Redesigning a minibinder for a DUF952 protein

The target is a DUF952 domain-containing protein from Chloropicon: MYYHLVPQTEWRLCQEEGKPYYPKTYEADGFTHLSDNTDVLLSIGNHFYKTIPGRFLVLEVDPARLTSEVKLEPAAPVGEIKPHDTIDEKLFPHCYGPIDLASVVKELKVDRSDDDGAFLGLEKA

The starting binder: GMEALLRAIDELFEDAVATVRRMKSVRSRKQFVRMAYNLTRFNLRGLLEENGGNPELRRKAEEVVRRWEEVKREIMSEQ

Computed backbone of the complex, before any changes:
Amino acid sequence: MYYHLVPQTEWRLCQEEGKPYYPKTYEADGFTHLSDNTDVLLSIGNHFYKTIPGRFLVLEVDPARLTSEVKLEPAAPVGEIKPHDTIDEKLFPHCYGPIDLASVVKELKVDRSDDDGAFLGLEKA
Amino acid sequence: GMEALLRAIDELFEDAVATVRRMKSVRSRKQFVRMAYNLTRFNLRGLLEENGGNPELRRKAEEVVRRWEEVKREIMSEQ
Repeated sequence: MYYHLVPQTEWRLCQEEGKPYYPKTYEADGFTHLSDNTDVLLSIGNHFYKTIPGRFLVLEVDPARLTSEVKLEPAAPVGEIKPHDTIDEKLFPHCYGPIDLASVVKELKVDRSDDDGAFLGLEKA
Repeated sequence: GMEALLRAIDELFEDAVATVRRMKSVRSRKQFVRMAYNLTRFNLRGLLEENGGNPELRRKAEEVVRRWEEVKREIMSEQ
């Protein structure tokens, strides 16, 4: 399974309109970022989204239900330097299209601090 | 003002670098730095558009992107 961090209001709007979800970065990146690591998504939330009010979700995405190609691409090498982790040939999943509504098998609620909005963990929706 | 904005950009960059260096897993650090780099570029592009392509802001954004590329290179080369 893959995961994607999203504001709940944006996801609900897509569901209400029957439209697939394009993250705001899609136009700049040319693909949708997916992750197999929810702890990394919590860290991203804490760094970039902690001050943004409202509920966030982590979507659990079944890649077999996506209509767009998912490429497992290497961590981007910088010049001639490449990752040396041969046991972890794990690549990062890029979806070259939106997240289809039908691809989301679960919504995980992000537990946030009432004090400062910190992303504390995930609760099952 | 512009000076405060430029300082905030530096502080956000330094905070992100500190965050990635505290992560214990090589895999987590690589995934974080890549996502953070993309989001930083996205946010800097938005700031430039909001500020009419201000030359001082553009120079700062280019510097921060270059510094991020150095950090990303370091993290991606880890084993």

Every structure and outcome here is a computed prediction, with no laboratory measurement behind it.

Binder L12 only grazes target H47. Is L12H predicted to let the binder engage the target more strongly?

Prediction: No, about as strongly. The histidine hydrogen-bonds to the backbone of target H47 and touches F48, but the binder shifts and loses its bond to target H94, perhaps cancelling the gain. The starting design remains the incumbent, the design to beat.

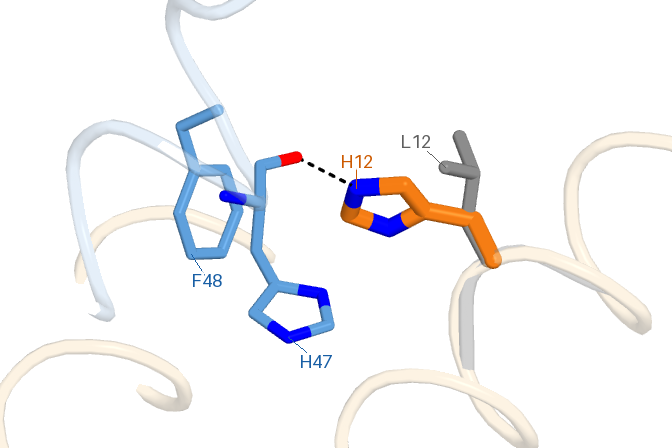
L12H near target H47 and F48, with the old side chain gray, the new one orange and target residues blue. These views use one predicted model apiece and draw its polar contacts as dashes; the description keeps to bonds found in a majority of the models.

Binder F32 rests against target S43 and I44. Does F32T push the computed affinity up or down?

Prediction: Down. No reliable bound arrangement emerges for this mutant. Small, polar threonine probably cannot cover the surface that the ring buries, and F32 stays.

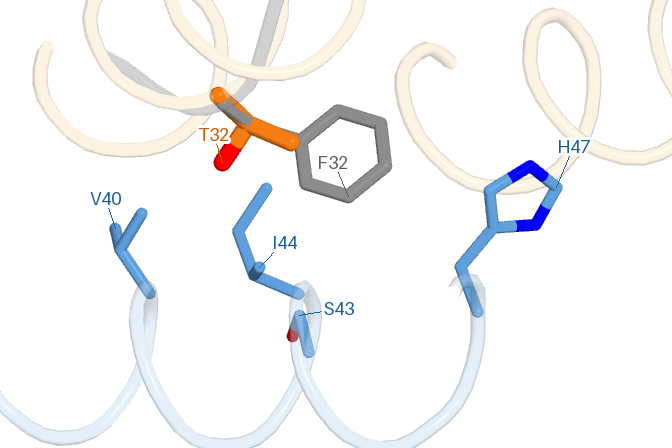
F32T overlaid on the earlier pose, beside target V40, S43, I44 and H47.

Binder L12 brushes target H47, while binder S28 hydrogen-bonds to target N37. How does L12Y/S28I rate as a modification?

Prediction: Harmful, most likely. The mutant cannot be placed on the target with confidence. Isoleucine lacks serine's hydrogen-bonding group and tyrosine adds bulk, so either replacement could be responsible.

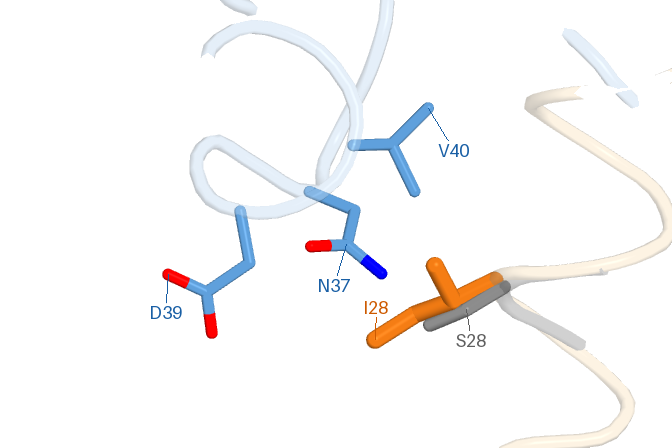
S28I overlaid on the earlier pose, beside target N37, D39 and V40.

Binder R34, in the second helix, lies against target F92 and hydrogen-bonds to H94. Is R34E predicted to improve on the incumbent?

Prediction: Yes, a large improvement. Glutamate keeps the bond to target H94 and touches H33 and A75, while the binder's third helix gains contacts with target A76 and V78. An acid plausibly suits this pair of histidines better than a long, positive arginine. R34E is carried forward.

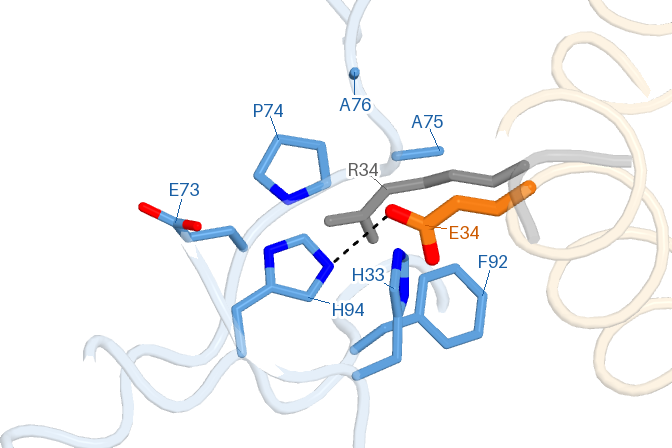
R34E among target H33, A75, A76, F92 and H94.

Binder D15 and S28 hydrogen-bond to target H47 and N37, respectively. Binder R27 forms a salt bridge with target D36 and contacts L91 and F92. Is D15E/R27K/S28D better, worse or a tie?

Prediction: Better. On the binder, K27 preserves the salt bridge, D28 keeps the hydrogen bond and also touches target V40, and E15 scarcely reaches target H47. The added contact may help, but no replacement can be credited alone. All three join the incumbent.

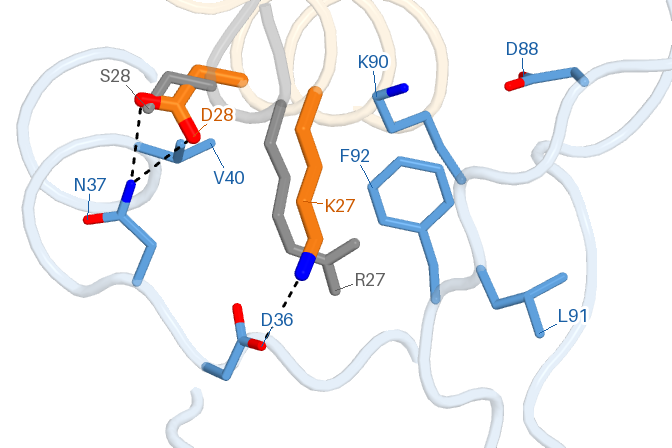
R27K/S28D near target D36, N37, V40, K90 and F92.

Binder L39 leans on target T25 and F48. After L39I, is the binder expected to attach better?

Prediction: No, it attaches less well. Isoleucine retains target F48 but loses T25. Since both side chains are equally large and hydrophobic, branching next to the backbone probably spoils the fit.

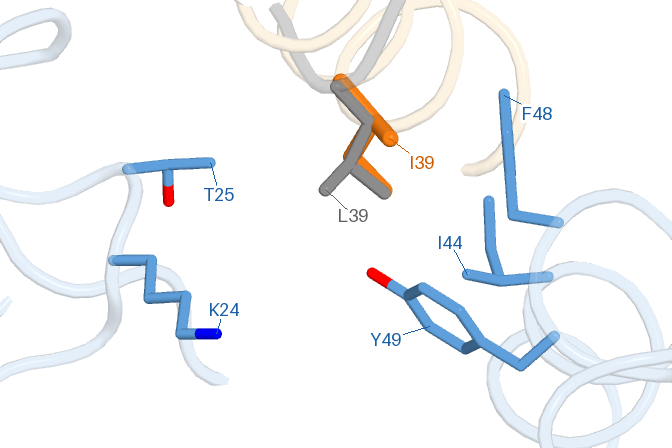
L39I near target T25, I44, F48 and Y49.

Binder A36 sits against target F48. Is A36F predicted to let the binder engage more strongly?

Prediction: No, far less strongly. The ring touches both target H47 and F48, so lost contacts do not explain the drop. There may be comfortable room here for only a small side chain.

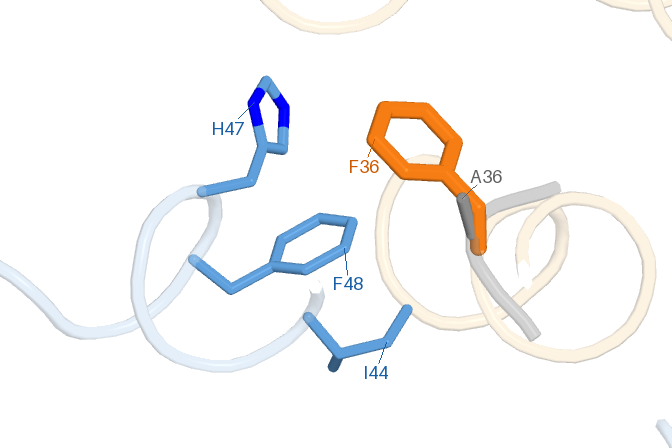
A36F beside target I44, H47 and F48.

Binder N38 touches and hydrogen-bonds to target D29. Does N38D move the modelled affinity up or down?

Prediction: Up. Aspartate hydrogen-bonds to target H33, as binder E34 now does too. Engaging that histidine with two acids seems to outweigh the nearby negative charge of target D29. This mutant becomes the incumbent.

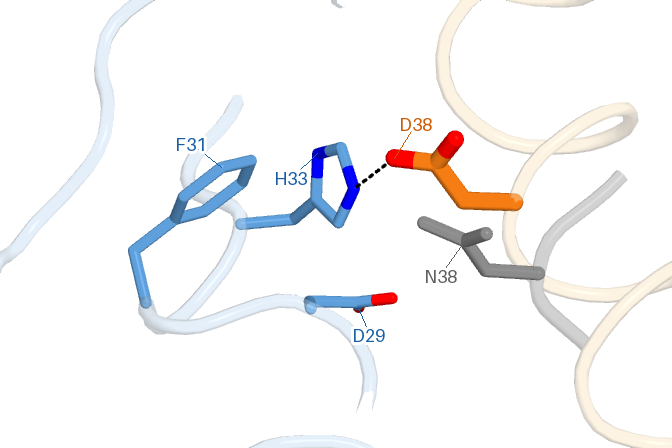
N38D near target D29, F31 and H33.

Binder K27 now only skims target K90, while binder K72, in the third helix, touches target V78 and hydrogen-bonds to the A76 backbone. How does K27N/K72Y rate?

Prediction: Beneficial, most likely. Asparagine settles against target K90, and tyrosine keeps both of its predecessor's contacts while adding target A75. A ring may suit this nonpolar loop, though the two contributions cannot be separated. Both replacements are kept.

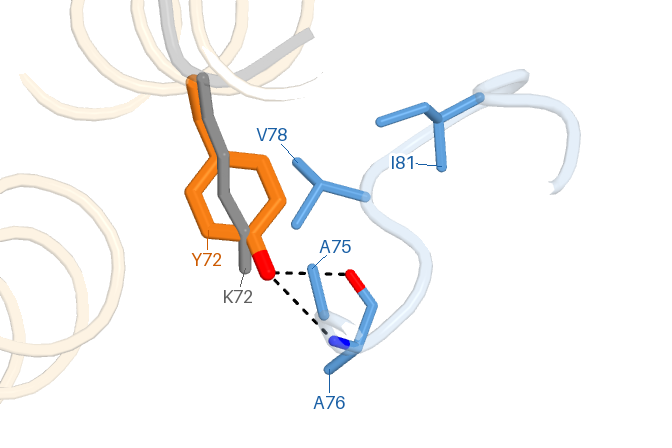
K72Y beside target A75, A76, V78 and I81.

Binder E34 hydrogen-bonds to target H33 and H94 and touches F92, while binder A36 meets target F48. Is E34N/A36V predicted to improve on the incumbent?

Prediction: No, a large step backward. Asparagine keeps target F92 but loses both histidine bonds, and valine still meets target F48. Losing the acid is a plausible cause, although valine's extra bulk could contribute.

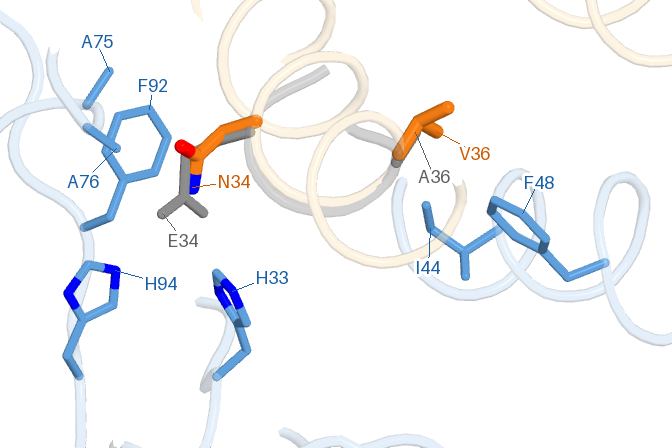
E34N/A36V with target H33, F48, F92 and H94.

Binder E34 bridges target H33 and H94, and binder M76 lies on target A75 and F92. Which tag fits E34H/M76L: better, worse or tie?

Prediction: Worse. The new histidine bonds to target H94 but merely touches H33, A75 and F92, while leucine keeps methionine's partners. The missing negative charge may matter, but neither replacement is isolated.

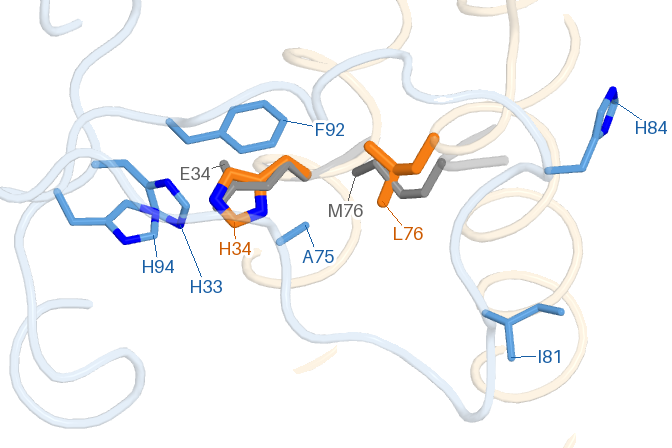
E34H/M76L near target H33, A75, F92 and H94.

Binder S77, near the end of the third helix, has no lasting contact with the target. Is the binder expected to attach better after S77I?

Prediction: No, it attaches less well. Isoleucine finds no steady partner either. Any effect is presumably indirect, perhaps through binder E34, which loses its hydrogen bond to target H33.

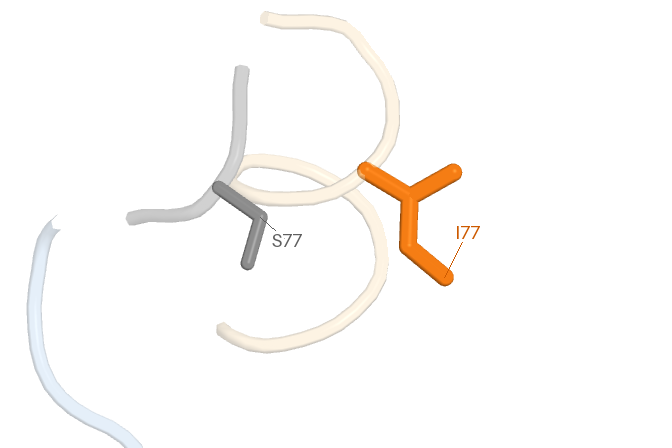
S77I, with the old binder overlaid on the new pose and no target residue near enough to draw.

With binder E34 bonded to target H33 and H94, is E34F predicted to give stronger engagement?

Prediction: No, much weaker. The ring touches target H33, A75, A76, F92 and H94 but forms neither hydrogen bond. Broad contact apparently cannot substitute for polar pairing here.

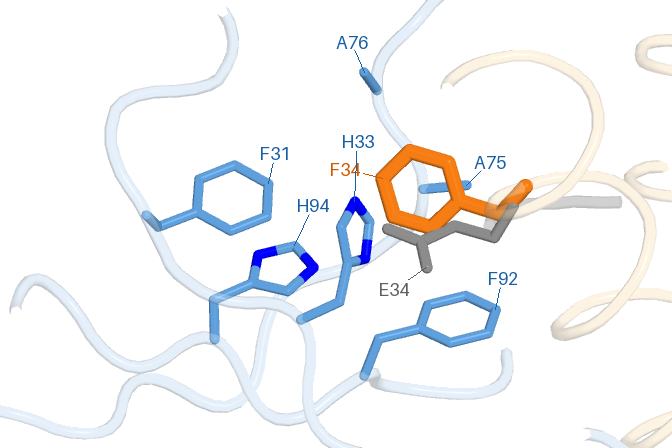
E34F among target H33, A75, A76, F92 and H94.

Besides bonding to those histidines, binder E34 rests on target F92. Does E34I send the computed affinity up or down?

Prediction: Down, by a wide margin. Isoleucine touches target A75 and F92 but neither histidine. Arginine and histidine both bond to target H94 yet appear in less favored designs, so glutamate's combination of charge and reach is probably what counts.

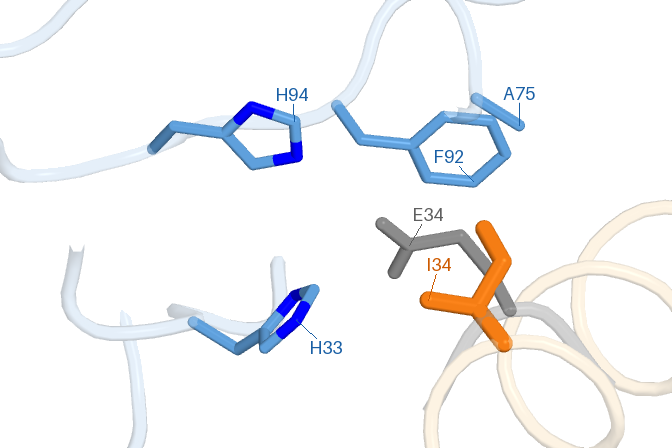
E34I near target H33, A75, F92 and H94.

Binder R73 hydrogen-bonds to the backbone of target V78. How does R73M rate as a change?

Prediction: Neutral, most likely. Methionine lies along target V78, I81 and P83, and this nonpolar contact may roughly repay the lost bond. The incumbent keeps R73.

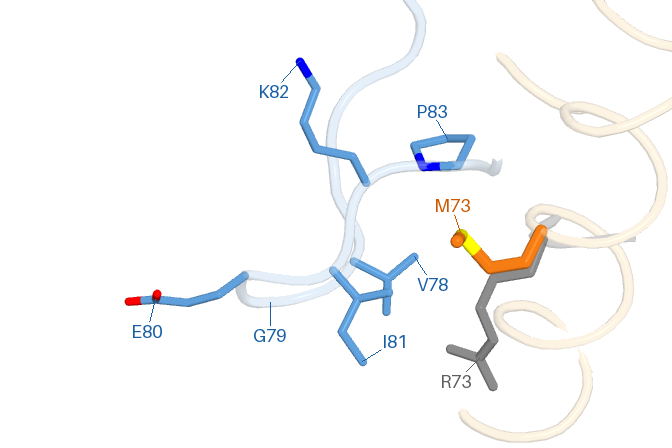
R73M beside target V78, I81 and P83.

Binder A36 presents just a methyl group to target F48. Is A36M predicted to improve on the incumbent?

Prediction: No, a step backward. Methionine reaches target I44, H47 and F48, but binder A16 and F32 lose target H47, and binder M35 loses target I44. As with phenylalanine, crowding is a likely reason.

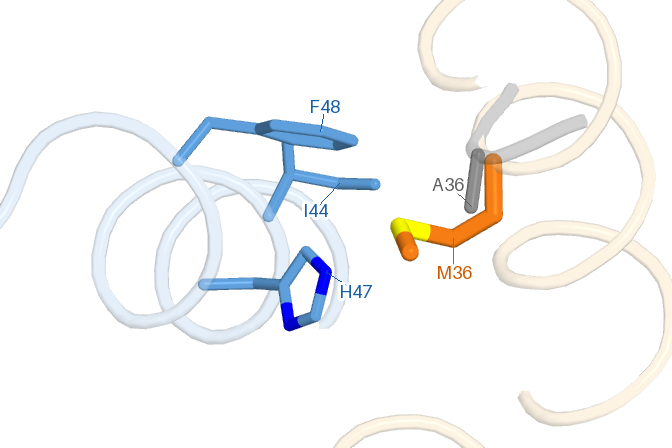
A36M beside target I44, H47 and F48.

The best design overall carries D15E/R27N/S28D/R34E/N38D/K72Y, has a confidently modelled interface and is predicted to bind far better than the start: GMEALLRAIDELFEEAVATVRRMKSVNDRKQFVEMAYDLTRFNLRGLLEENGGNPELRRKAEEVVRRWEEVYREIMSEQ

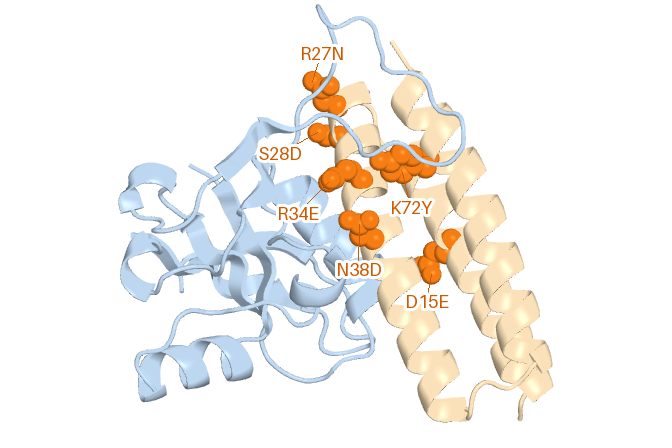
The final complex, with the target pale blue, the binder pale orange and side chains that differ from the start as orange spheres.

What does this target want from a binder? The predictions favor acids on the second helix, above all E34 facing target H33 and H94, supported by D38 at target H33. Alongside them, hydrophobic binder residues F32, M35 and L39 cover the target surface around I44 and F48, with a small alanine at binder position 36.

On the third helix, the favored design sets Y72 and M76 against target A75, and position 73 accepts arginine or methionine. Polar N27 and D28 on the binder meet target K90 and N37, though these two, like Y72, are supported only as parts of combined replacements.

The predictions argue against giving up the binder's glutamate at 34, enlarging 36, shrinking 32 to threonine, or placing isoleucine at 39 or 77. Touching more of the target is no advantage in itself when the side chain's size or chemistry fits poorly.